# Antibody Fv variants against replication activator protein Pra

The starting design was an antibody Fv that sat across a largely hydrophobic face of replication activator protein Pra, touching both strands and loops.

Target sequence: MAMTRIPVRILDTTIGIVGTLPEQRYVDMEKTQESKDRDTGERLFHVTVMLMEDGRAEMMRITVPESGLPNGLQIGSVVRPVDLFATPWARINNGNLSDGVAYRAKSLDLATPPAPAAQPAASTESKKAA

Starting design: VH: EVQLVQSGAEVKKPGESLKISCKGSGYSSTDLIIGWVRQMPGKGLEWMGIIFVDYSLSRYSPSFQGQVTISADKSITTAYLQWSSLKASDTAMYYCARYFFFEGFLYWGQGTLVTVSS VL: DIVMTQTPLSSPVTLGQPASISCRSSQSLPALNGKVPLSWLQQRPGQPPRLLIYDASNRFSGVPDRFSGSGAGTDFTLKISRVEAEDVGVYYCMQLSAMPFTFGGGTKVEIK

Folding the sequences together gives this model.
């Protein structure tokens, strides 16, 4: 049975800012067994990204296979997640519910931030009309 | 040593424009991320927005979207907060602060008092 | 928007006695890589805010060990084990989980 995965649409205006260097994902807490992509066998990594759209943003921990990590990725890099999926999860431990969303992308592509807009000119027109 | 130095106090009239500054200094000025915070007299703190100085990439709290402009000049490690037409309700202390992932806003400027009165 | 609610609004404390400040968020602040995106700030009279606690429980460099933070989910606490005269001021919690970032309303600590 394929797991329920929800494709996440990334708008052209969505920007990601890297908040952590890639950290390798492990199956166990002692970090003795590497977590790997089921289909390719690649090692999996976590990258925490501030994903921003308009005036909203969220810190999001994204799992990415090793081949999806661009060269030169560093804190503050501008990225866009490619083929981003969300997998909601929930667990009950001793009667206590915990839940969350696991995010996974095929890659984090380095991106060019949008050019700064010419803000004063646009604002000046509306203020002159007043 | 990381410091944020803000421009001096301002006394203005309604309808005037204003641009206040926040200059970063120190050897770790790369990846400068500056947030702006308003504190109205006798009130708490309000986050206005943030700018990633290296990219001139700004994002605003919805309450301040369209009310102010946040900009930067990377070459002098300076962020700006700007009004095109001040209102009396803009009278407040304005702080800039440097954002670091996970630690939050570590370093704060000294504040710029803006007074807008007839 | 995540609303941060602080109690009490005012905490008059006898010098040398403990103080406890509560901060409650309108929605859970999930841990990311074991790090809870909640900070505590101190603003002494006439001064800018300064960071005391990040990640809900980690003291920032140079902050005395009489300050401690705890909590997870929606409920967070800042404690001062023994209040000193220099601790007078307003304390704010701040969530950094989602933009817009939001502050609690503040708690004034004063010596009675």

Binder residues are marked HC (heavy chain) or LC (light chain) and numbered sequentially along each chain. Binding was never measured, and all structures and outcomes here are computed predictions.

In CDR-H3, HC F101 lay against target I17, V18, G19, M50, M59 and I75, while HC F102 covered target T20 and T48. In CDR-H2, HC F52 met target I17 and M52, and HC Y55 hydrogen-bonded to the backbone of target G76. CDR-L3 followed a strand, with LC S97 and LC M99 bonded backbone to backbone to target M59 and A57, respectively.

Each round changed the reference, meaning the best design so far.

## Round 1: LC M99W

The LC M99W variant was predicted to bind far worse than the starting design. The CDR-L3 methionine had rested against target M50 and A57 while pairing with the latter's backbone. With tryptophan, the binder could not be placed reliably, perhaps because the rigid ring did not fit where a flexible chain had.

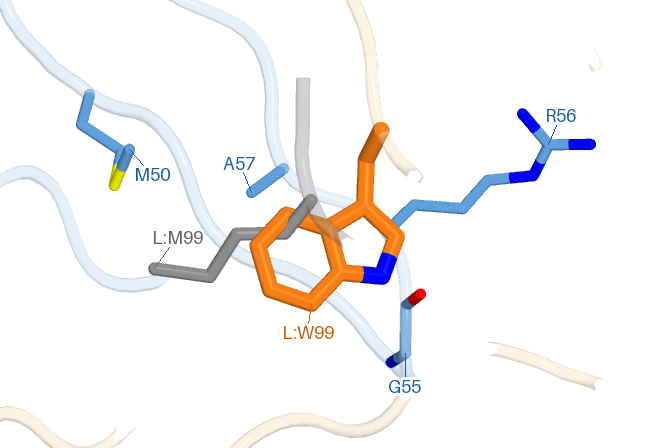
LC M99W near target M50, G55, R56 and A57, with the old side chain gray, the new one orange and target residues blue. These views use one predicted model apiece and draw its polar contacts as dashes; only those that persist from model to model count as bonds in the text.

## Round 2: LC S97Q

LC S97Q was a predicted upgrade to binding and became the reference. Glutamine kept serine's backbone pairing with target M59 and added a side-chain hydrogen bond to that backbone, which probably secured CDR-L3 along the strand. LC F101 also took over from HC Y99 in touching target M50.

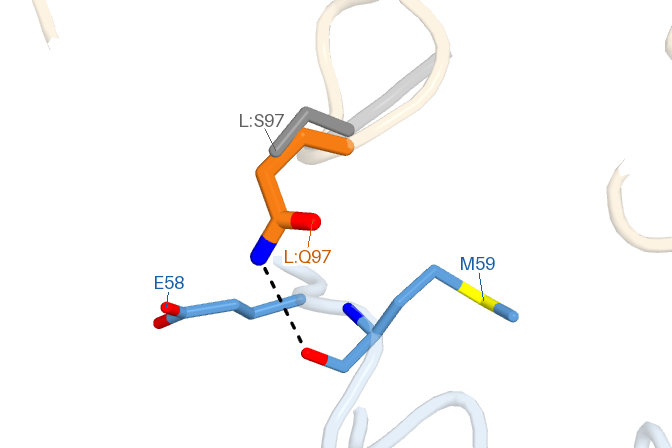
LC S97Q beside target E58 and M59.

## Round 3: LC A98P

With LC A98P, modelled binding deteriorated against the reference. Alanine had only grazed target A57 and E58, and proline grazed target R56 and A57. The binder shifted and found other contacts, but LC Q97 lost its backbone pairing and LC F101 left target M50. Proline may have bent CDR-L3 out of register with the strand.

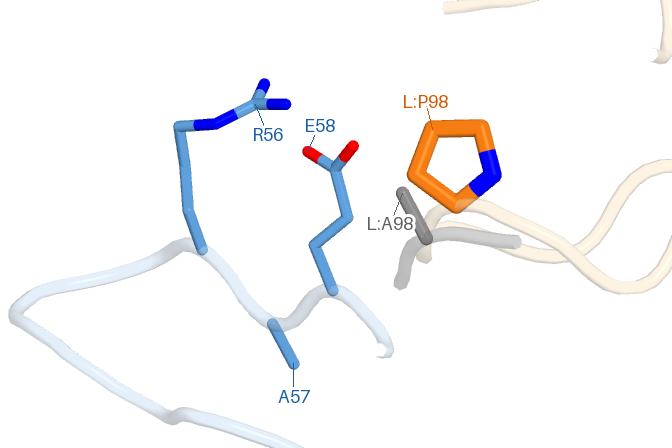
LC A98P with target R56, A57 and E58.

## Round 4: HC S56V

Taken alone, HC S56V was predicted to bind about as tightly as the reference, and it was not kept. Serine and valine both touched target P116, suggesting that this CDR-H2 position gained little from extra hydrophobic surface.

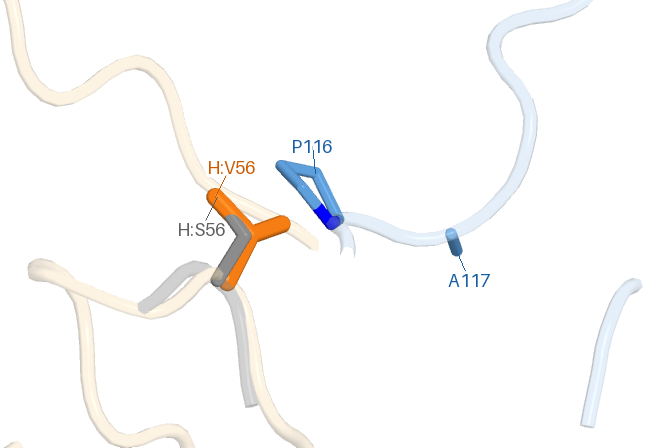
HC S56V near target P116 and A117.

## Round 5: LC N33M

The binder was altered by LC N33M, and its predicted grip loosened greatly. In the reference, this CDR-L1 asparagine hydrogen-bonded to target E23 and R61, whereas methionine merely leaned on them. A long nonpolar chain probably suited this charged patch poorly, and a new hydrogen bond from LC Q97 to target E58 did not compensate.

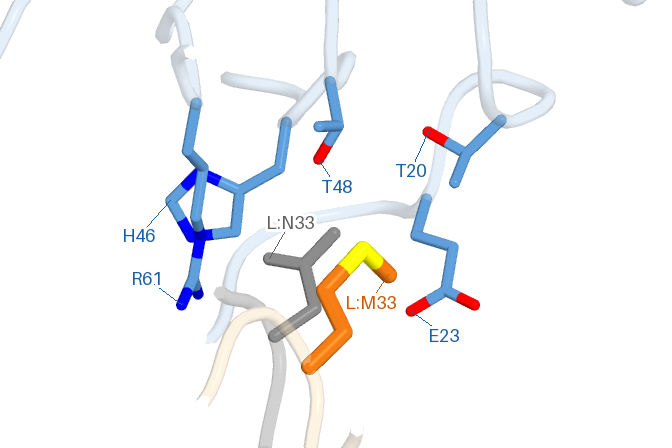
LC N33M among target T20, E23, H46, T48 and R61.

## Round 6: HC D31N

The HC D31N variant was predicted to bind better, so the change joined LC S97Q in the reference. The CDR-H1 aspartate had made no lasting contact, while asparagine hydrogen-bonded to the backbone of target I75. An amide can donate to a backbone carbonyl and a carboxylate cannot, which may explain the gain. Elsewhere, HC Y55 reached target I17 and HC F101 lost touch with target I75.

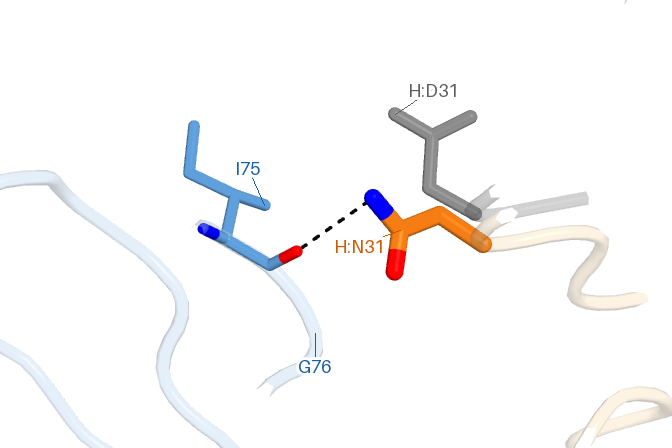
HC D31N beside target I75 and G76.

## Round 7: HC F102P

HC F102P amounted to a large downgrade in computed binding. The CDR-H3 ring had covered target T20, T48 and M59. Proline held no consistent contact, and the binder adopted a different pose. Both the missing ring and the constrained backbone could have contributed.

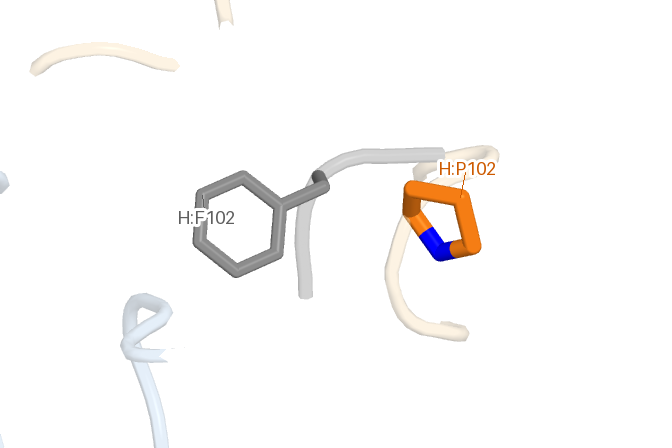
HC F102P, with the old binder laid onto the new pose and no target residue close enough to draw.

## Round 8: LC Q97R

With LC Q97R, predicted binding fell below the reference. Arginine kept the backbone pairing with target M59 and formed a salt bridge with target E58, but gave up glutamine's side-chain bond to the strand's backbone. That bond seemed to be worth more than the charge pair, possibly because charged groups are costly to strip of water.

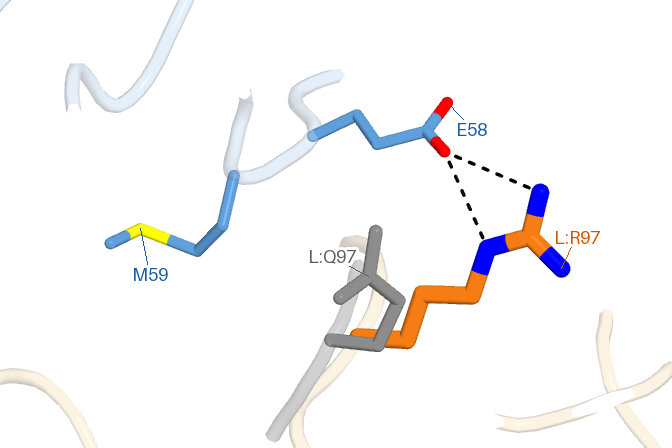
LC Q97R with target E58 and M59.

## Round 9: HC F101N

On its own, HC F101N was expected to bind far less tightly than the reference. Phenylalanine had pressed against target I17, G19 and M59, and the variant yielded no dependable placement. A small polar amide probably could not stand in for the ring on this nonpolar surface.

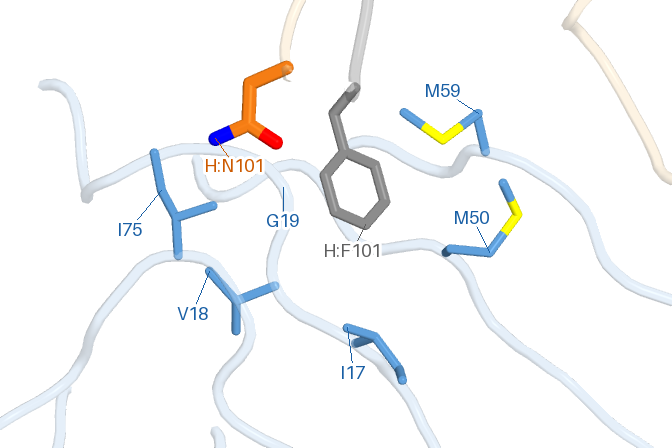
HC F101N laid onto the earlier design's pose, with target I17, V18, G19, M50, M59 and I75.

## Round 10: LC N33G

The binder received LC N33G, which tightened its modelled grip and was carried forward. By this stage the asparagine only brushed target E23, H46, T48 and R61, and glycine just skimmed target R61. The contacts did not explain the gain, though glycine may have relieved crowding or let CDR-L1 relax.

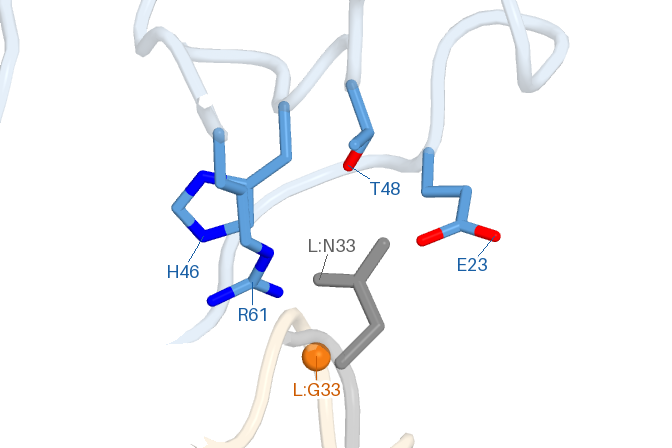
LC N33G near target E23, H46, T48 and R61.

## Round 11: LC F101Y

The LC F101Y variant was predicted to bind worse than the reference. This CDR-L3 phenylalanine had sat against target M50, which tyrosine scarcely reached. The pose shifted, and HC F52, HC Y99 and HC F101 met that methionine instead. The added hydroxyl may have been hard to accommodate in a nonpolar spot.

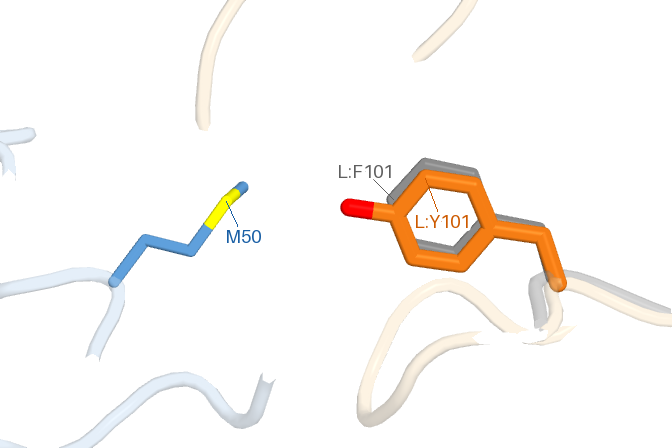
LC F101Y and target M50, with the old binder laid onto the new pose.

## Round 12: LC G33R

LC G33R was a severe downgrade to predicted binding. Glycine had made only glancing contact with target R61, and with arginine no trustworthy pose emerged. Repulsion from target R61 was plausible, but size offered an explanation that also fitted methionine, asparagine and glycine here.

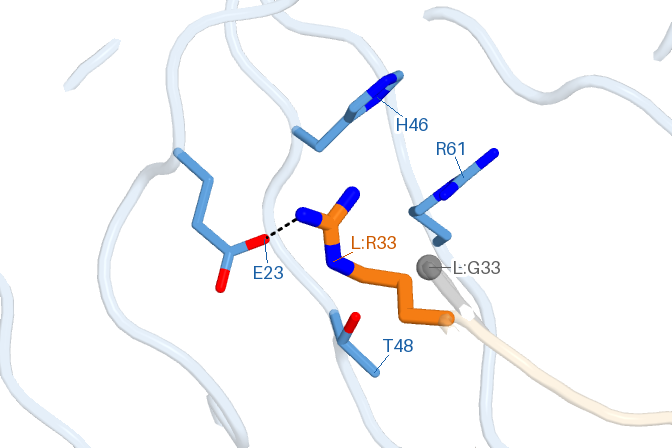
LC G33R with target E23, H46, T48 and R61.

## Round 13: HC F101L

With HC F101L, computed binding deteriorated sharply against the reference. Phenylalanine had spanned target I17, V18, G19 and M59, whereas leucine reached only target I17 and G19 in a shifted pose. Hydrophobicity without the ring's breadth was apparently not enough.

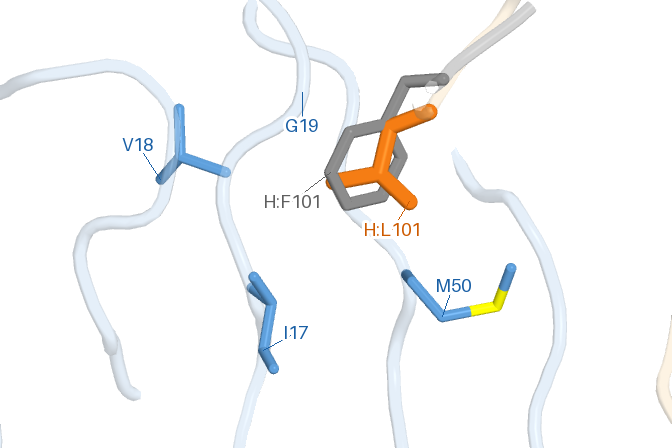
HC F101L near target I17, V18, G19 and M50, with the old binder laid onto the new pose.

## Round 14: HC F101H

By itself, HC F101H was predicted to bind much less tightly than the reference. Histidine left phenylalanine's patch around target I17 and M59 and touched target Q74 in a different pose. Together with asparagine and leucine, it suggested that the site needed a side chain both large and nonpolar.

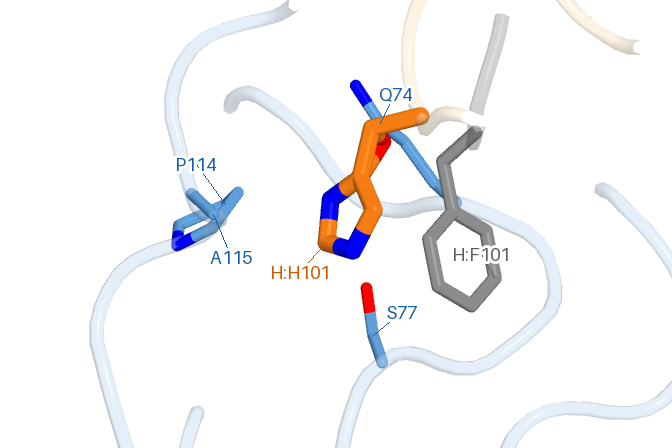
HC F101H near target Q74, S77, P114 and A115, with the old binder laid onto the new pose.

## Round 15: LC F101D

The binder was altered by LC F101D, and its predicted grip became far looser. Aspartate lost phenylalanine's contact with target M50 and found no stable replacement. The pose shifted, bringing HC F101 onto that methionine. As with tyrosine, polarity seemed unwelcome here, and a short, charged side chain more so.

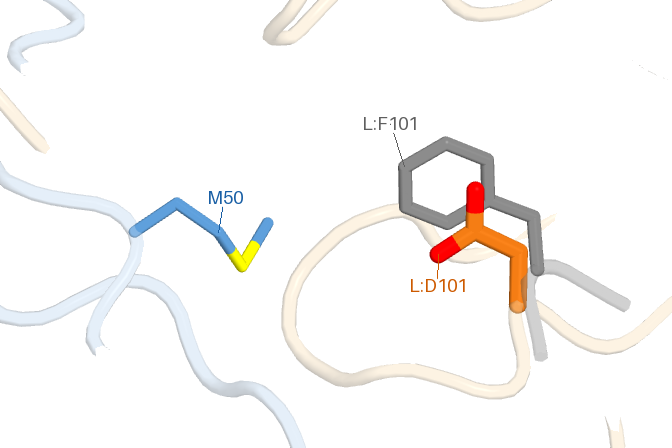
LC F101D beside target M50.

## The final design and what Pra favors

The best design was LC S97Q + HC D31N + LC N33G. It was predicted to bind far better than the start, with a confidently modelled interface.

Final design: VH: EVQLVQSGAEVKKPGESLKISCKGSGYSSTNLIIGWVRQMPGKGLEWMGIIFVDYSLSRYSPSFQGQVTISADKSITTAYLQWSSLKASDTAMYYCARYFFFEGFLYWGQGTLVTVSS VL: DIVMTQTPLSSPVTLGQPASISCRSSQSLPALGGKVPLSWLQQRPGQPPRLLIYDASNRFSGVPDRFSGSGAGTDFTLKISRVEAEDVGVYYCMQLQAMPFTFGGGTKVEIK

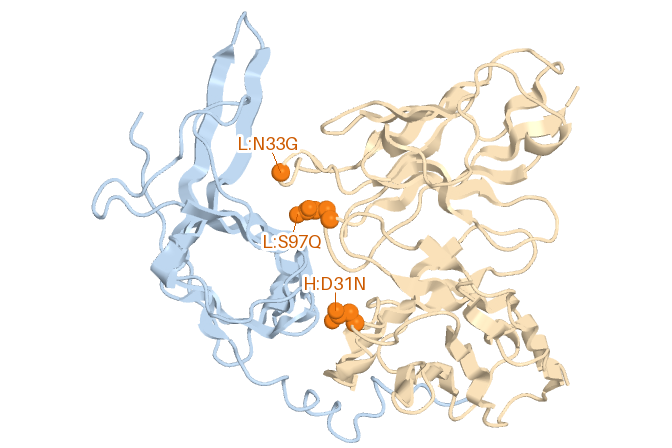
The whole final complex, with the target pale blue, the binder pale orange and the side chains that differ from the start as orange spheres.

The predictions favor a closely fitted hydrophobic core. That means phenylalanine at HC 101 over target I17, V18, G19 and M59, at HC 102 over target T20, T48 and M59, and at LC 101 against target M50, with a flexible methionine at LC 99. HC F52, HC Y55, HC L57, HC R59 and LC L32 also lined the final interface but were never varied.

Around that core, the predictions favor neutral amides that reach the target's backbone: glutamine at LC 97 for target M59 and asparagine at HC 31 for target I75. They prefer glycine at LC 33 and accept serine or valine at HC 56. They argue against long side chains at LC 33, arginine at LC 97, tryptophan at LC 99, proline at LC 98 or HC 102, and smaller or more polar replacements for the core phenylalanines.